# Substitutions in a nanobody directed at a clostridial EndoU protein

The target was an EndoU domain-containing protein from Clostridium. The site comprised a helix bearing acidic side chains and the loops around it.

Target sequence: MDGIRCPESKNSSFPDGEGSKTSYVKSIDDLKNTENFKDSALKHILEGEINKRGKAVGFHYEGFPTTKGSVIEGTKSTPDNLGLYTGKVEVSGVPKISNGGQSTFFPENWTAQDVVDAINEAFTNKEFVQGTRNTYRGKTVSGLKIEMYIDDVTNKIISAFPKQ

Starting nanobody: EVQLVESGGGLVKPGGSLRLSCAASGFTFIIYAMAWFRQAPGKEREFVSKISVFGNTYYADSVKGRFTISRDNAKNSLYLQMNSLRAEDTAVYYCARLGFRRSGEDDIWGQGTLVTVSS

Folding the sequences together gives this model.
Amino acid sequence: MDGIRCPESKNSSFPDGEGSKTSYVKSIDDLKNTENFKDSALKHILEGEINKRGKAVGFHYEGFPTTKGSVIEGTKSTPDNLGLYTGKVEVSGVPKISNGGQSTFFPENWTAQDVVDAINEAFTNKEFVQGTRNTYRGKTVSGLKIEMYIDDVTNKIISAFPKQ
Amino acid sequence: EVQLVESGGGLVKPGGSLRLSCAASGFTFIIYAMAWFRQAPGKEREFVSKISVFGNTYYADSVKGRFTISRDNAKNSLYLQMNSLRAEDTAVYYCARLGFRRSGEDDIWGQGTLVTVSS
Repeated sequence: MDGIRCPESKNSSFPDGEGSKTSYVKSIDDLKNTENFKDSALKHILEGEINKRGKAVGFHYEGFPTTKGSVIEGTKSTPDNLGLYTGKVEVSGVPKISNGGQSTFFPENWTAQDVVDAINEAFTNKEFVQGTRNTYRGKTVSGLKIEMYIDDVTNKIISAFPKQ
Repeated sequence: EVQLVESGGGLVKPGGSLRLSCAASGFTFIIYAMAWFRQAPGKEREFVSKISVFGNTYYADSVKGRFTISRDNAKNSLYLQMNSLRAEDTAVYYCARLGFRRSGEDDIWGQGTLVTVSS
């Protein structure tokens, strides 16, 4: 009886903080409702990447299993009332330089599928940011603001991240 | 004050159904993931089901296909529909608001509601 594990752990506090294999999407291919995203967008958002110029970019969610993006220990801000926080980022050992080295992160209590769902919701109500080439902003029903870069040719999301 | 109040527990025969409710108050319900846990006599509290902020659901293997978690954000309520109940489902069931663990926010628990599955 006690050997039959819930997906997360034997401890009652396990659901998010104990590394449950069944509570988290393990691959980008397992995510649903991804048709509005360009091919590399979810990798950029969930894992971070090294661009063609050798710069660390992206990484806006800490709950996805990855060996690429990580937050530098001790640099996380206290989450705001919506659960958003910042931290200094490395991708594959390369420190991010842009934005003071920081990323703004989706809330820790979200799953990777929640990140996709939130971005899709913001996409449905997005408004163009005047004076930019391709920047749009939208909101979730909870009031969380999401900024998106959208490819003019395909109308697909290149990148998205929360705004405080 | 943050409160979670469970209801809907009772005595039911194997194969029967029950619907648990949890009324939440004192916090912004829509920004929290919510869960059901259960504790059988002499055992540790174990995970039953979780529903994310956006309604994505997760289940322990032992209840998958038989139990359905749902939330109604307009009513600040969490539900657990339990079908095809078995003797091993006998436990006190707890509603939980899952805290933001990295900010040190504790989980909040209701008082529990007893479900007994017995001939």

All structures and binding outcomes were computed, and none was tested by experiment. Numbering ran sequentially along each chain, without an antibody scheme.

Of the nanobody's three binding loops, CDR2 initially lay against target Trp110, Thr111, Asp114 and Asp117, while CDR1 and CDR3 met target Asn109 and Glu108. Each mutant carried one substitution in the current lead, which was at first the starting nanobody.

(1) Ile30Ser replaced a CDR1 side chain that rested against target Ser142. Once it was made, the binder was predicted to grip more loosely than the current lead. No reliable binding arrangement emerged. Serine, small and polar, probably could not supply the same packing surface.

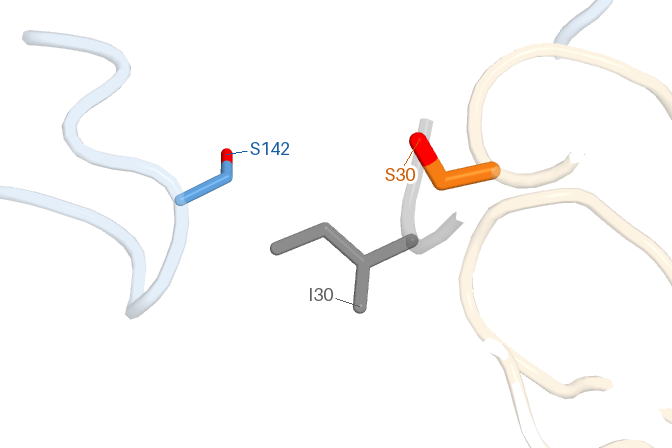
Ile30Ser is shown with the old side chain in gray, the new one in orange and target Ser142 in blue. Each close-up shows one of several predicted models, with close polar atoms joined by dashes; a bond that most other predictions lack is treated as absent in the text.

(2) Val53Tyr enlarged a CDR2 residue that lay against target Trp110. In the model, it appeared to leave the binder worse at binding. The mutant could not be placed with confidence, suggesting that a space suited to valine could not hold an aromatic ring.

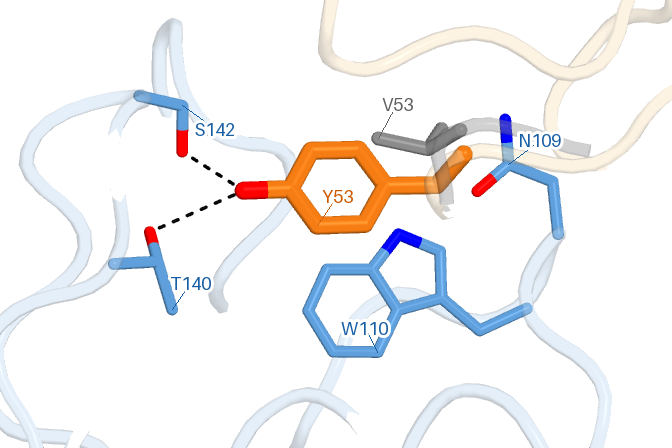
Val53Tyr is shown with target Asn109, Trp110, Thr140 and Ser142.

(3) Met34Leu altered a CDR1 residue with no consistent target contact. It likely made the nanobody a tighter binder, according to the prediction, and this mutant became the current lead. Leu34 also lacked a regular contact, but the binder shifted position. This residue usually points into the nanobody core, so the effect may have come through loop shape.

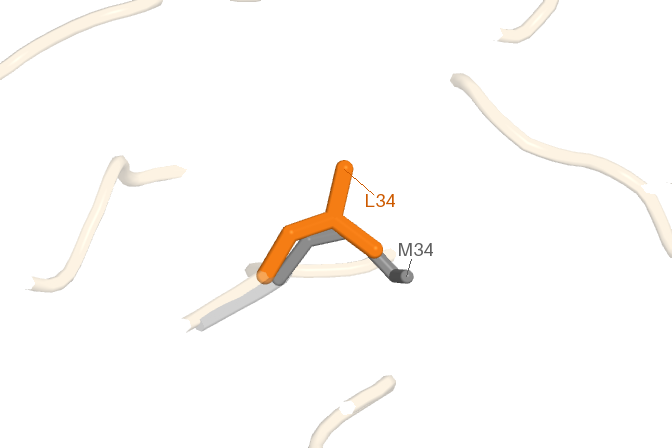
Met34Leu is shown, with no target residue near enough to draw.

(4) Tyr58Leu removed a CDR2 side chain that packed against and hydrogen-bonded to target Thr111. It rendered the modelled binder stickier and was carried forward. The binder moved, Leu58 settled against target Thr22 and Tyr24, and binder Arg102 lost a hydrogen bond to target Tyr85. The new nonpolar packing apparently outweighed the lost bonds.

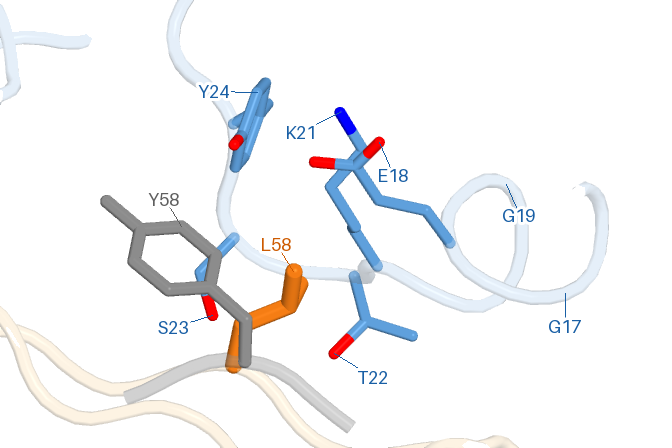
Tyr58Leu is shown with nearby target residues, including Lys21, Thr22, Ser23 and Tyr24.

(5) Arg102Tyr changed a CDR3 residue that lay against target Glu108, formed a backbone hydrogen bond with it and sat near the like-charged target Lys76. The predicted change in binding was a large decrease. No dependable complex formed. Any relief of charge repulsion was probably outweighed by putting a bulky, rigid ring in place of a flexible chain.

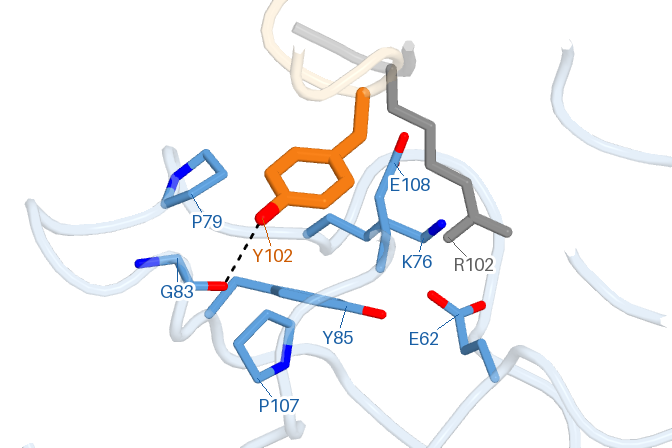
Arg102Tyr is shown with nearby target residues, including Glu62, Lys76, Tyr85 and Glu108.

(6) Ser103Glu added a negative charge at a CDR3 position that only grazed target Pro79. With this substitution, the binder was expected to grip far more loosely than the current lead. Its placement became uncertain. Repulsion from target Glu108, which the adjacent binder residues engaged, was one possible cause.

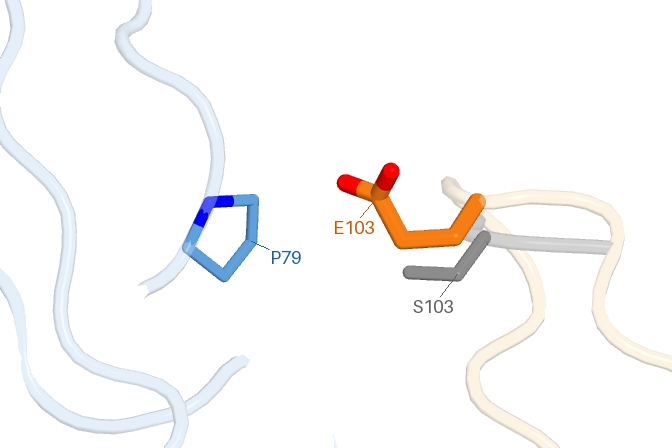
Ser103Glu is shown with target Pro79.

(7) Gly55Leu added a side chain in CDR2 where glycine had made marginal contact with target Asp114. The model indicated a nanobody much worse at binding, with no well-defined position on the target. Glycine permits backbone angles that leucine disfavors, and the turn between binder Phe54 and Asn56 may have needed them.

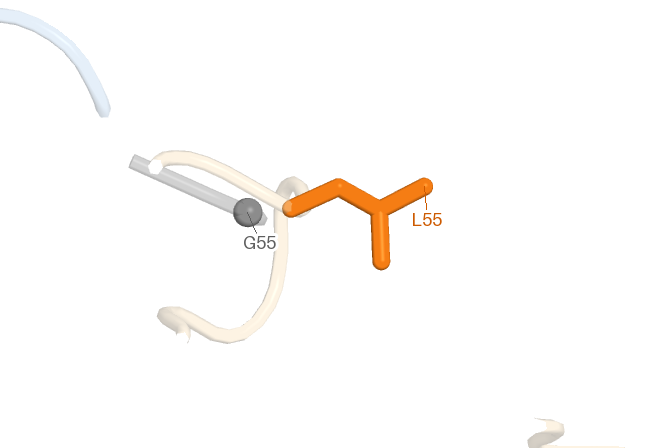
Gly55Leu is shown, with no target residue within drawing range.

(8) Ile31His replaced a CDR1 residue that formed a backbone hydrogen bond with target Asn109. It likely made a far looser binder than the current lead in the computed comparison. No trustworthy arrangement was found. Since histidine could offer the same backbone bond, isoleucine's shape or nonpolar character probably mattered.

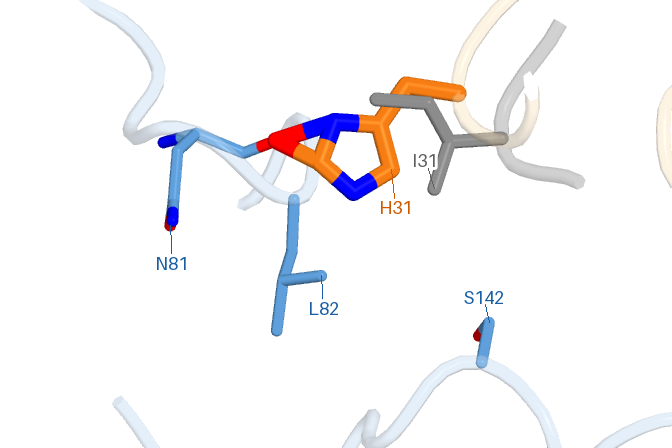
Ile31His is shown with target Asn81, Leu82 and Ser142.

(9) Lys50Phe exchanged a charged CDR2 side chain, which lay against target Phe14, for an aromatic one. It rendered the binder stickier in the prediction, and the mutant became the current lead. The binder repositioned, with Phe50 against target Thr111. The ring plausibly restored packing that this threonine had lost when binder Tyr58 was replaced.

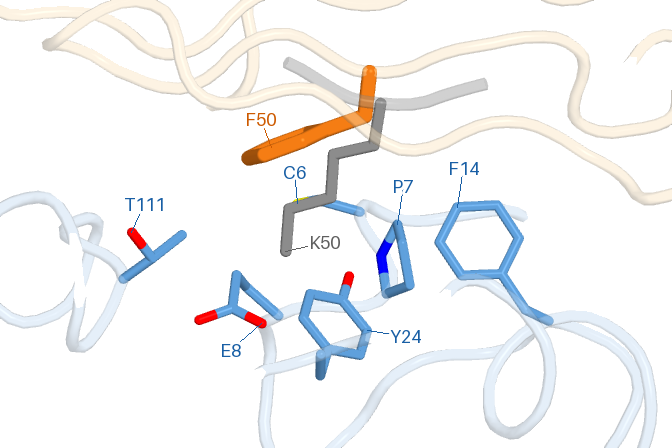
Lys50Phe is shown with nearby target residues, including Phe14, Tyr24 and Thr111.

(10) Ala33Pro altered a CDR1 residue that brushed target Asn109. The computed change in binding was a decrease. Pro33 packed more fully against that asparagine, so the contacts did not explain the result. Proline may have strained the backbone.

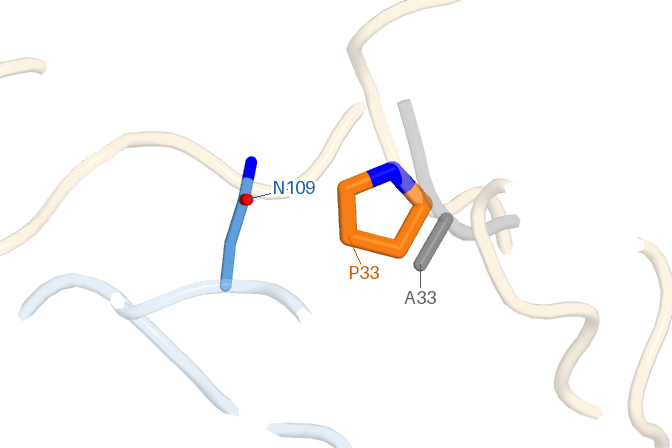
Ala33Pro is shown with target Asn109.

(11) Ser103Asp put a short acidic side chain where serine had lightly touched target Pro79. Once it was made, the predicted grip was looser than that of the current lead. Asp103 held no consistent contact, and the binder shifted. Binder Gly99 gained a backbone hydrogen bond to target Asn109, and binder Phe100 reached target Leu82 and Pro107. However, binder Ile31 and Phe54 lost their backbone bonds to target Asn109 and Asp114, respectively, and Phe54 left target Thr140. Together with Ser103Glu, this suggested that negative charge was unfavorable here.

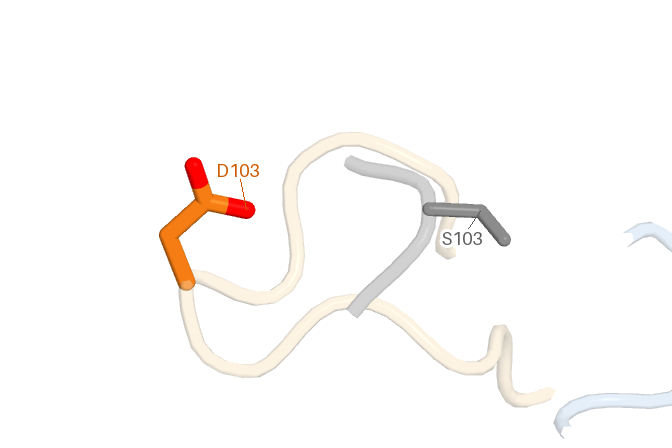
Ser103Asp is shown with the old binder overlaid on the new pose and no target residue close enough to draw.

(12) Ser52Leu replaced a CDR2 residue hydrogen-bonded to target Asp114. In the model, it appeared to leave the binder far worse at binding. No convincing complex was obtained. Leucine lacks a hydroxyl and probably crowded the target carboxylate with nonpolar bulk.

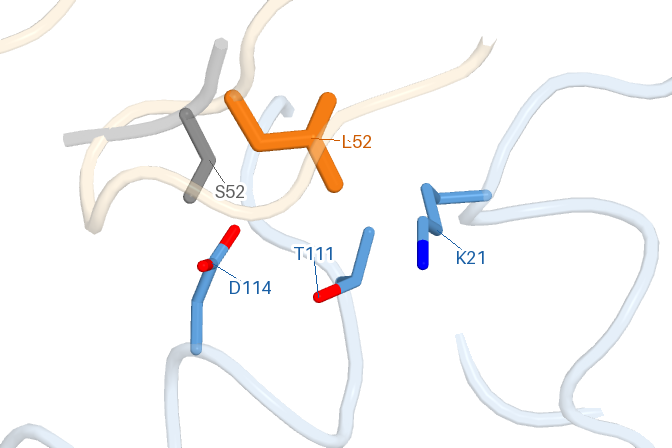
Ser52Leu is shown with target Lys21, Thr111 and Asp114.

(13) Tyr32His introduced a smaller ring at a CDR1 position in faint contact with target Asn109. The prediction pointed to a much looser binder than the current lead. His32 kept that faint contact, while the binder moved and its Leu58 reached target Pro15. These contacts did not account for the loss; tyrosine may have supported the loops internally.

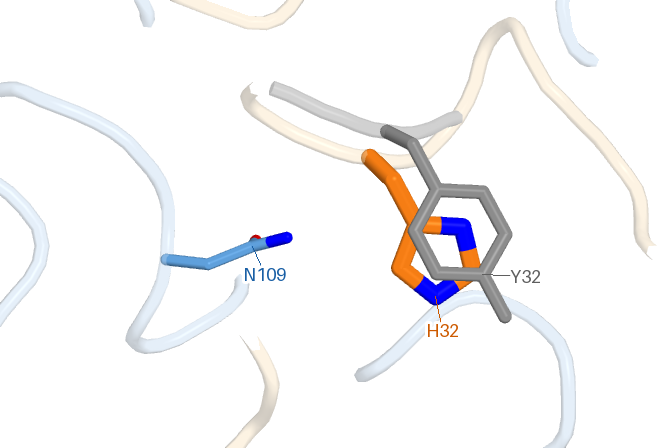
Tyr32His is shown with target Asn109.

(14) Arg102Pro removed the arginine that sat near target Lys76 and held target Glu108 through packing and a backbone hydrogen bond. It rendered the modelled binder less sticky. Pro102 kept the packing but lost the bond, consistent with proline's lack of an amide hydrogen. In the shifted complex, binder Ile31 met target Leu82 and Ser142, and binder Gly99 replaced it as the backbone partner of target Asn109. Binder Phe54 lost its bond to target Asp114, and binder Phe100 its packing against target Asn109. Both replacements at this position suggested that a flexible, positive side chain suited target Glu108.

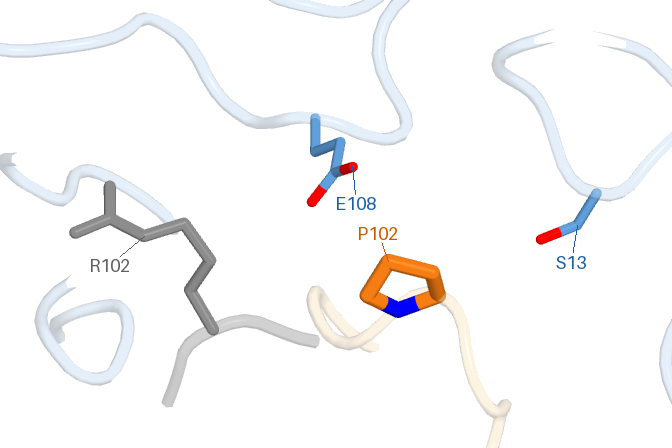
Arg102Pro is shown with target Ser13 and Glu108, with the old binder overlaid on the new pose.

(15) Asp107Glu lengthened an acidic CDR3 residue that just reached target Arg5. The predicted effect on binding was a decrease. Glu107 had no persistent target contact, although the binder shifted and its Arg102 gained a salt bridge with target Glu108. The contacts left the decline unexplained.

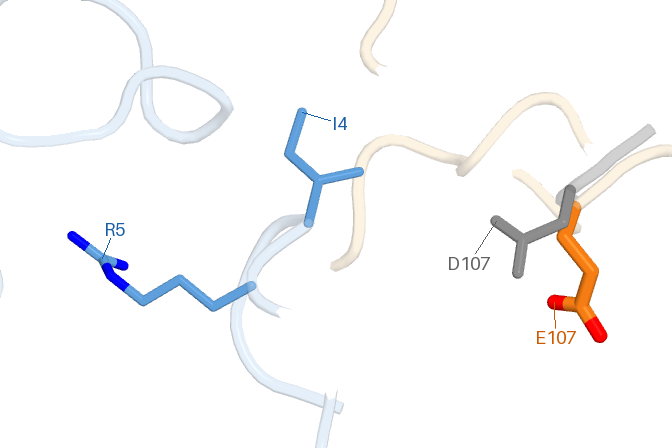
Asp107Glu is shown with target Ile4 and Arg5.

(16) Val53Tyr again replaced the valine against target Trp110, now in a binder carrying Leu34, Phe50 and Leu58. Once it was made, the binder was predicted to grip far more loosely than the current lead. It again could not be placed reliably, supporting the inference that this position had little spare room.

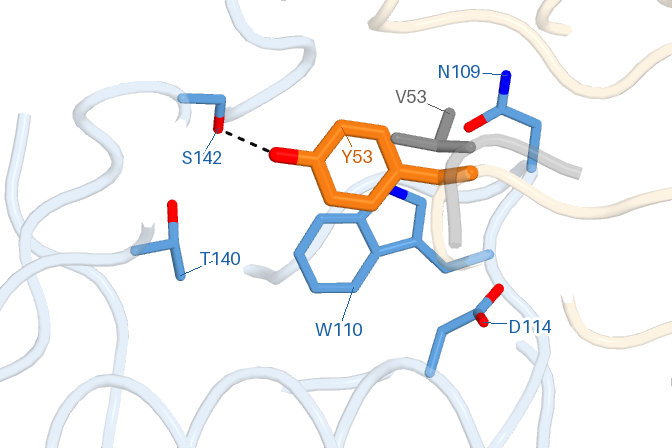
Val53Tyr is shown with target Asn109, Trp110, Asp114, Thr140 and Ser142.

The best design combined Met34Leu, Tyr58Leu and Lys50Phe. It was predicted to bind far better than the starting nanobody, and its interface was modelled with confidence.

Final nanobody: EVQLVESGGGLVKPGGSLRLSCAASGFTFIIYALAWFRQAPGKEREFVSFISVFGNTLYADSVKGRFTISRDNAKNSLYLQMNSLRAEDTAVYYCARLGFRRSGEDDIWGQGTLVTVSS

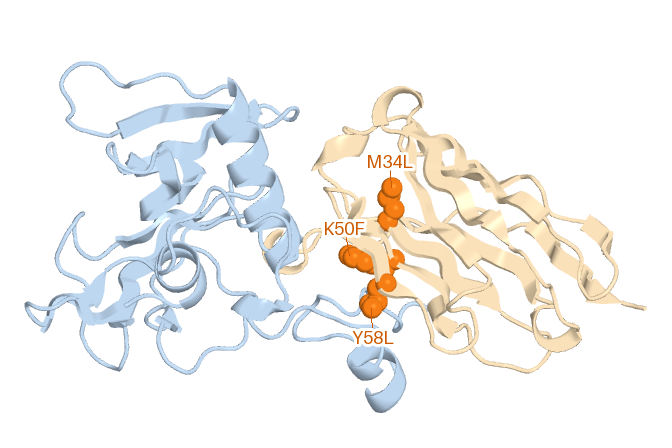
The final complex is shown with the target in pale blue, the binder in pale orange and the side chains that differ from the start as orange spheres.

Overall, the predictions favored an interface centered on CDR2. Polar binder Ser52 and Asn56 hydrogen-bonded to target Asp114, and Asn56 also to target Asp117. Compact binder Val53 and aromatic Phe54 covered target Trp110, followed by glycine at position 55. Nonpolar side chains were preferred alongside, with binder Phe50 on target Thr111 and binder Leu58 on target Thr22 and Tyr24.

In CDR1, the predictions favored isoleucines at positions 30 and 31, beside target Ser142 and Asn109, and leucine at position 34. In CDR3, Phe100 lay against target Asn109, while binder Arg101 and Arg102 made backbone bonds to target Glu108. Binder framework residues Phe37 and Arg45, which were never varied, met the target's N terminus, where Arg45 formed a salt bridge with target Asp2.

The predictions disfavored added bulk at binder positions 52, 53 and 55, acids at 103, proline at 33, and tyrosine or proline at 102. They also disfavored serine at 30, histidine at 31 or 32, and a longer acid at 107, showing that even residues with little target contact were not necessarily free to change.